Student: What surface does the binder cover on the RNase III domain of Bifidobacterium longum ribonuclease 3?

Tutor: A mostly helical, largely hydrophobic patch with charged residues around it. All structures and binding outcomes here are computed, not measured.

Student: The target is ANELLEALGTTLSPDLLVQALTHRSFSHEHPGVANYERLEFLGDAVLELVSTETLFTIHPDMTEGQLAKMRAKAVSEDALSAIAKTKLKVGPYILLGHGEAEQGGAEKNSILCDIVESLIGATFLEHG

The starting minibinder is RRRWRRLFRELPDALREALRDAEDDGRSSRGSRIRLFVLYLLASAAFAAADEDDDEEEFERIFEAFYRAFERYLRR

The first candidate changes binder leucine 15 to histidine, glutamate 58 to valine, phenylalanine 59 to glutamate and phenylalanine 66 to leucine. Leu15 has no steady contact, Glu58 and Phe59 meet target Lys73, and Phe66 lies against target Ser51, Thr54, Leu55 and Ala74. Which way does this push binding?

Tutor: Downward, in the prediction, with no reliable placement. Losing a salt bridge and two aromatic rings may hurt, but the edits cannot be separated.

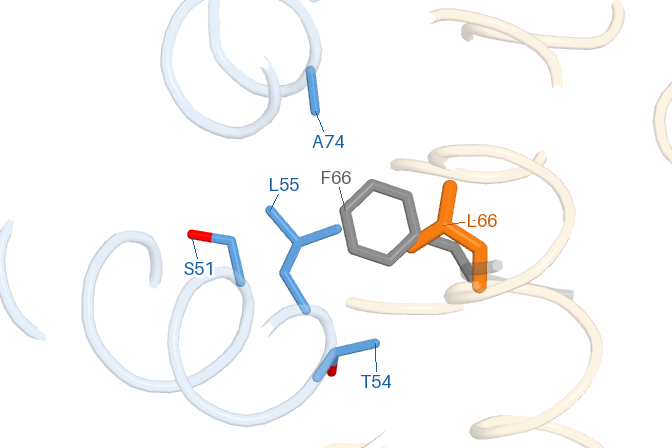
Phenylalanine 66 to leucine by target Ser51, Thr54, Leu55 and Ala74, with the old side chain gray, the new orange and the target blue. Only one of the repeated predictions is pictured each time, with dashes for its possible hydrogen bonds; only those that persist from model to model count as bonds in the text.

Student: Take glutamate 58 to aspartate, isoleucine 62 to leucine, arginine 68 to glutamine and alanine 69 to glycine. Glu58 pairs with target Lys73, Ile62 touches target Met70, Lys73 and Ala74, Arg68 has no steady partner, and Ala69 grazes target Thr54. How does the interaction change?

Tutor: It is predicted to be enhanced, making this the best design so far. Asp58 and Leu62 keep those contacts, while Gln68 reaches target Ile58. The fit may be snugger, though no single edit earns the credit.

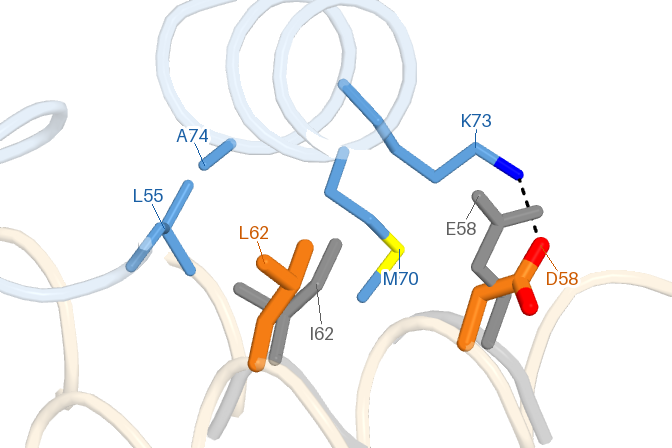
Isoleucine 62 to leucine and glutamate 58 to aspartate by target Met70, Lys73 and Ala74.

Student: Arg33 rests on target His127 and hydrogen-bonds to it. Would arginine 33 to lysine bind any differently?

Tutor: Yes, more weakly in the model, so it is dropped. Lysine still touches His127 but loses the hydrogen bond, suggesting that arginine's broad tip matters beyond its charge.

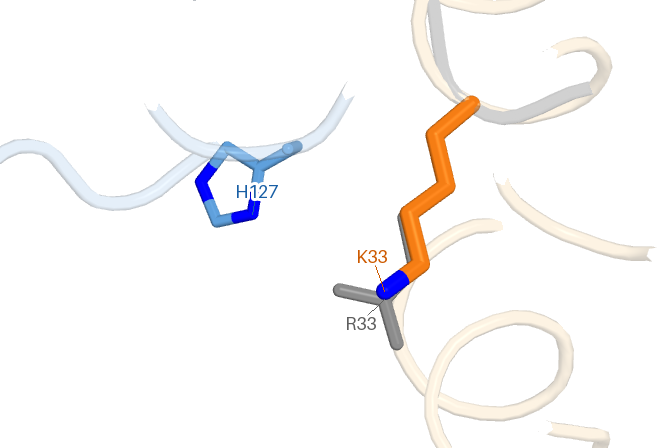
Arginine 33 to lysine by target His127.

Student: Consider leucine 39 to glutamine, serine 44 to valine, aspartate 55 to tryptophan and glycine 69 to aspartate. On the target, Leu39 covers Val50 and Thr54, Ser44 touches Ile83, Asp55 pairs with Lys73, and Gly69 grazes Thr54 and Ile58. Bad news for binding?

Tutor: Yes, predicted binding suffers badly, and no dependable pose emerges. Polar groups on hydrophobic surface and a lost charge pair are plausible causes.

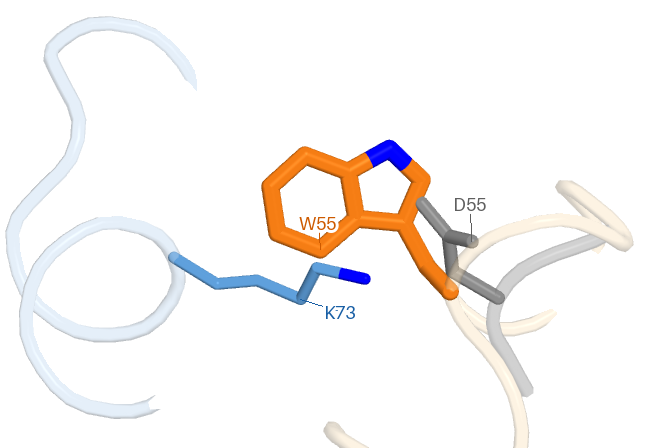
Aspartate 55 to tryptophan by target Lys73, overlaid on the earlier design's pose.

Student: Glu23, in the binder's first helix, hydrogen-bonds to target Thr10 and Thr11. What does glutamate 23 to methionine do?

Tutor: It tightens the modelled interaction and is carried forward. Met23 lies against target His127, and binder Arg30 gains a hydrogen bond to the backbone of target Leu125. A flexible nonpolar chain on the histidine ring apparently outweighs the lost bonds.

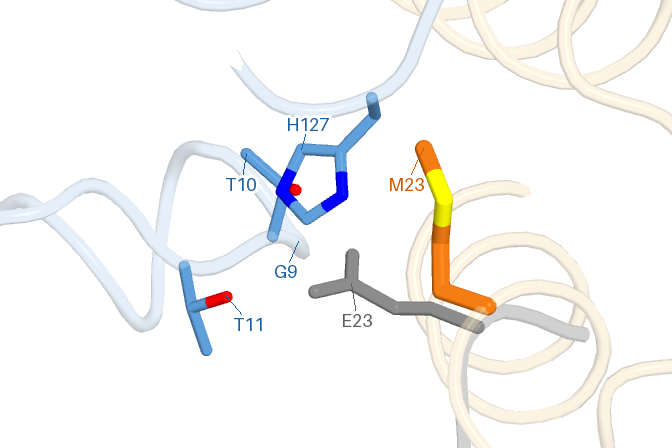
Glutamate 23 to methionine by target Thr10, Thr11 and His127.

Student: Try arginine 16 to valine, isoleucine 34 to leucine, valine 38 to methionine and leucine 42 to isoleucine. On the target, Arg16 touches Ala7; Ile34 meets Val46, Thr123, Phe124 and Gly128; Val38 covers Val50; and Leu42 meets Leu47 and Ser51. Where does binding go?

Tutor: Sharply downward, by prediction, with no trustworthy pose. The three central edits stay hydrophobic, so shape may matter there, though losing Arg16 could contribute.

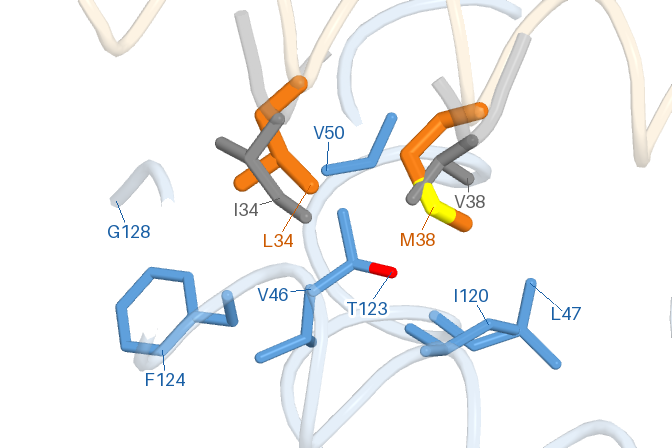
Isoleucine 34 to leucine and valine 38 to methionine by target Val46, Val50, Thr123 and Phe124.

Student: Arg16 also sits near the like-charged target Lys87, and Phe59 leans on target Lys73. How do arginine 16 to histidine and phenylalanine 59 to tryptophan alter the interaction?

Tutor: It is predicted to stay about the same, so neither is kept. His16 bonds to target Glu6's backbone and Trp59 adds target Ala74, but binder Asp13 loses its salt bridge to Lys87. Gains and losses may cancel.

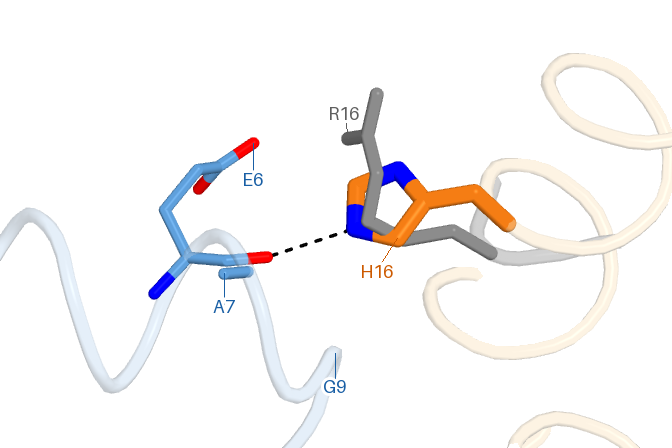
Arginine 16 to histidine by target Glu6, Ala7 and Gly9.

Student: Gly31 only brushes target Gly128. Would glycine 31 to leucine make a difference?

Tutor: Yes, computed binding is weaker. Leucine adds no real contact, and binder Arg30 loses its bond to target Leu125. Perhaps the bulk disturbs the start of the second helix.

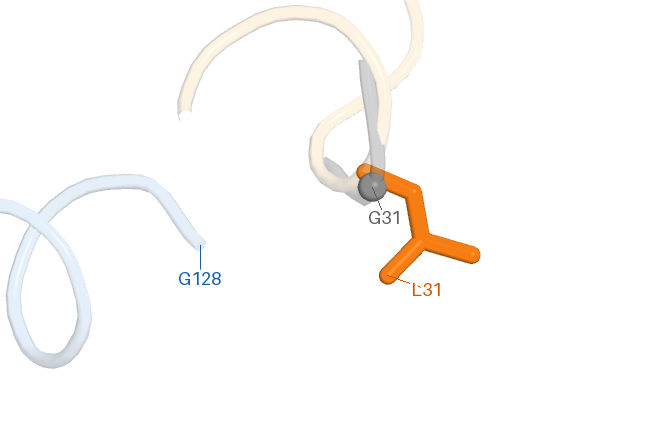
Glycine 31 to leucine by target Gly128.

Student: Leu19 rests on target Gly9, and Ala45 on target Ile83. Are leucine 19 to phenylalanine and alanine 45 to valine bad news?

Tutor: Yes, the predicted loss is large. Phe19 keeps Gly9 and Val45 adds target Ala79, but binder Asp13, Arg30 and Tyr40 lose contacts. Either larger side chain might shift the binder.

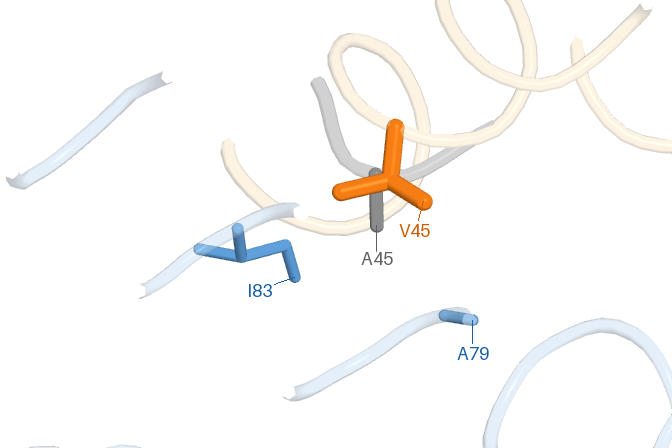
Alanine 45 to valine by target Ala79 and Ile83.

Student: Ser44 touches target Ile83. What does serine 44 to alanine do?

Tutor: It tightens predicted binding and becomes the best design so far. Ala44 keeps Ile83, while binder Ala48 and Ala49 settle onto target Ala82 and Ala79. Alanine favors helices and probably suits this nonpolar neighbor better than a hydroxyl does.

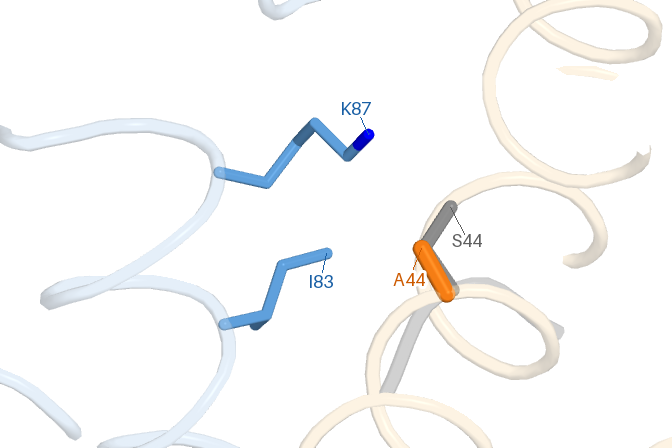
Serine 44 to alanine by target Ile83 and Lys87.

Student: Ser28, in a binder loop, has no steady contact, and Phe59 still touches target Lys73. Which way do serine 28 to valine and phenylalanine 59 to tyrosine push binding?

Tutor: Upward in the model, and both stay. Their contacts are unchanged, though binder Arg30 gains a bond to target Gly128's backbone. The contacts do not reveal which edit helps.

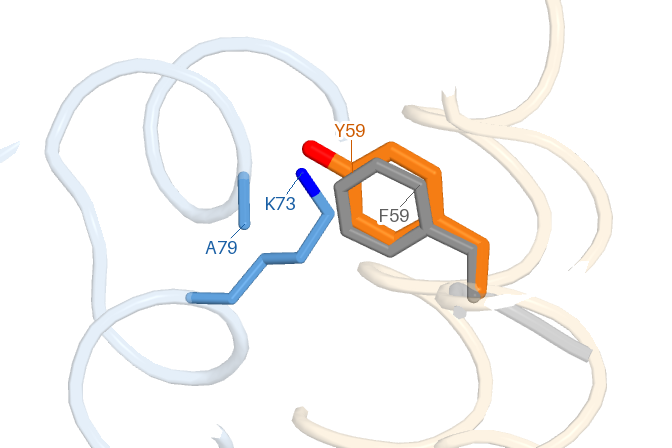
Phenylalanine 59 to tyrosine by target Lys73 and Ala79.

Student: Leu41, midway along the second helix, sits against target Ile120. How does leucine 41 to lysine alter the interaction?

Tutor: It is greatly diminished in the prediction. Lys41 leaves Ile120 and bonds to the backbone of target Ala7 and Leu8, while binder Arg16 and Leu19 lose their contacts. The charge seems ill suited to this hydrophobic site.

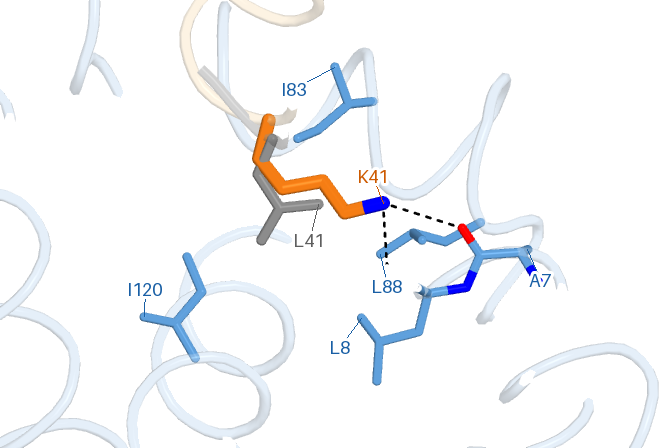
Leucine 41 to lysine by target Ala7, Leu8 and Ile120.

Student: Take arginine 30 to tyrosine, arginine 33 to serine, phenylalanine 37 to tyrosine and alanine 45 to valine. On the target, both arginines touch His127 and Arg30 bonds to Gly128; Phe37 meets Leu8, Thr10, Ile120 and Thr123; and Ala45 meets Ala79 and Ile83. Would binding differ?

Tutor: Yes, it is predicted to be far weaker. Tyr37 bonds to Leu8's backbone, but Tyr30 lacks the Gly128 bond and binder Tyr40 loses its hold on target Ala7 and Leu8. Val45 is again a suspect, though never tried alone.

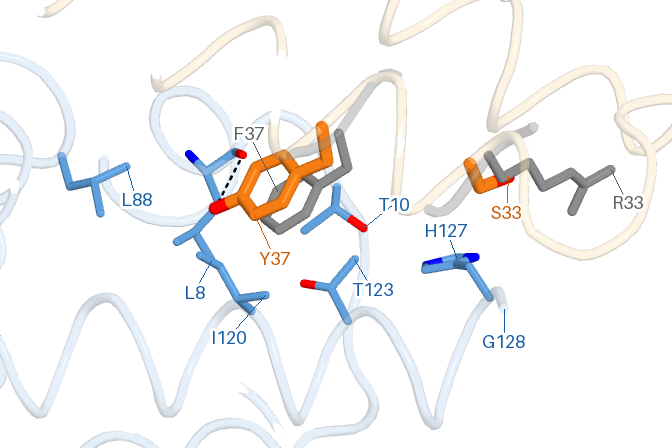
Phenylalanine 37 to tyrosine and arginine 33 to serine by target Leu8, Ile120, Thr123 and His127.

Student: With Leu19 resting on target Gly9, is leucine 19 to glutamate bad news?

Tutor: Yes, modelled binding suffers heavily. Glu19 bonds to target His127 instead, while binder Met23 loses that histidine and Asp13 and Arg16 lose their partners. The charge probably pulls the first helix out of place.

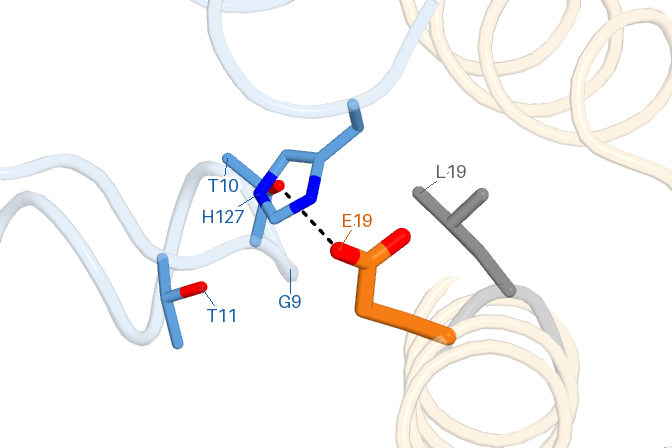
Leucine 19 to glutamate by target Gly9 and His127, with the old binder overlaid on the new pose.

Student: Binder Glu52 has no steady contact, and binder Tyr73 hydrogen-bonds to target Glu53. What do glutamate 52 to arginine and tyrosine 73 to arginine do?

Tutor: Nothing notable; the predicted interaction holds, and neither is kept. Arg73 forms a salt bridge with Glu53, and Arg52 grazes target Asp78. Such peripheral charges may gain little over contact with water.

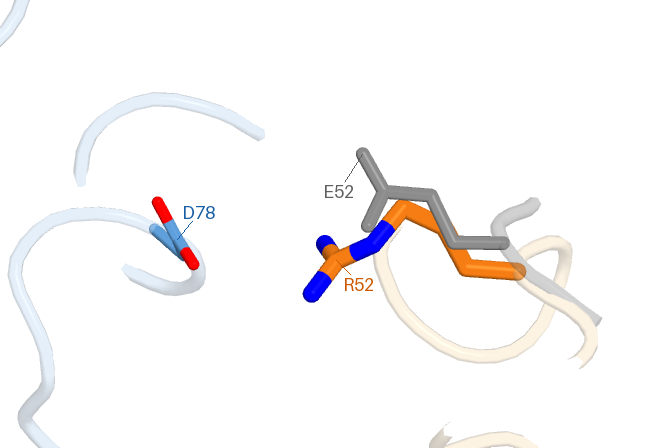
Glutamate 52 to arginine by target Asp78.

Student: Leu19 touches target Gly9, and Arg20 skims target Glu6 and Gly9. Which way do leucine 19 to valine and arginine 20 to alanine push binding?

Tutor: Essentially nowhere, by prediction, so both are left out. Val19 keeps Gly9, and Ala20 makes a backbone hydrogen bond with it. A smaller nonpolar residue seems tolerable at 19.

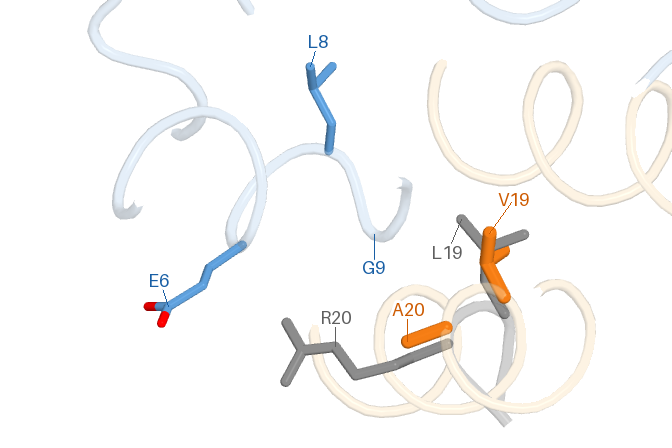
Arginine 20 to alanine and leucine 19 to valine by target Glu6, Leu8 and Gly9.

Student: Which design is best overall?

Tutor: The one carrying Met23, Val28, Ala44, Asp58, Tyr59, Leu62, Gln68 and Gly69, predicted to bind far better than the start: RRRWRRLFRELPDALREALRDAMDDGRVSRGSRIRLFVLYLLAAAAFAAADEDDDEEDYERLFEAFYQGFERYLRR

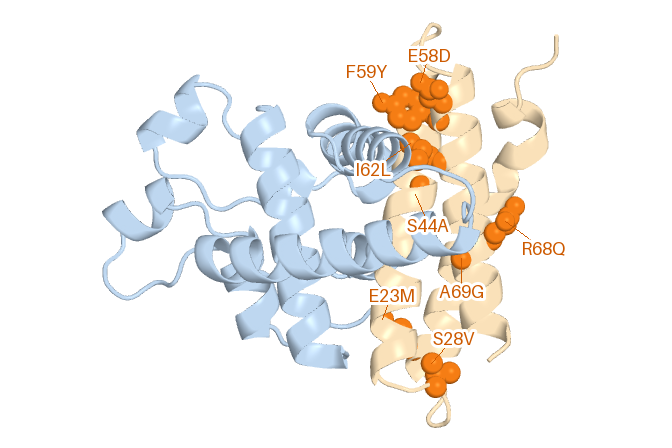
The final complex, with the target pale blue, the binder pale orange and changed side chains as orange spheres.

Student: What does this target want from a binder?

Tutor: The predictions favor a hydrophobic second helix, with Ile34, Phe37, Val38, Leu39, Leu41 and Leu42 covering the target's surface around Val46, Val50 and Ile120, and small alanines at 44 and 45 facing target Ile83. Binder Leu62 and Phe66 extend that cover over target Ala74.

At the edges, they favor Met23, Arg30 and Arg33 around target His127, a modest nonpolar residue at 19, and acids at 55 and 58 with an aromatic at 59 near target Lys73. They disfavor lysine at 33 or 41, glutamate at 19, leucine at 31 and, less certainly, valine at 45 or reshaping several central side chains together.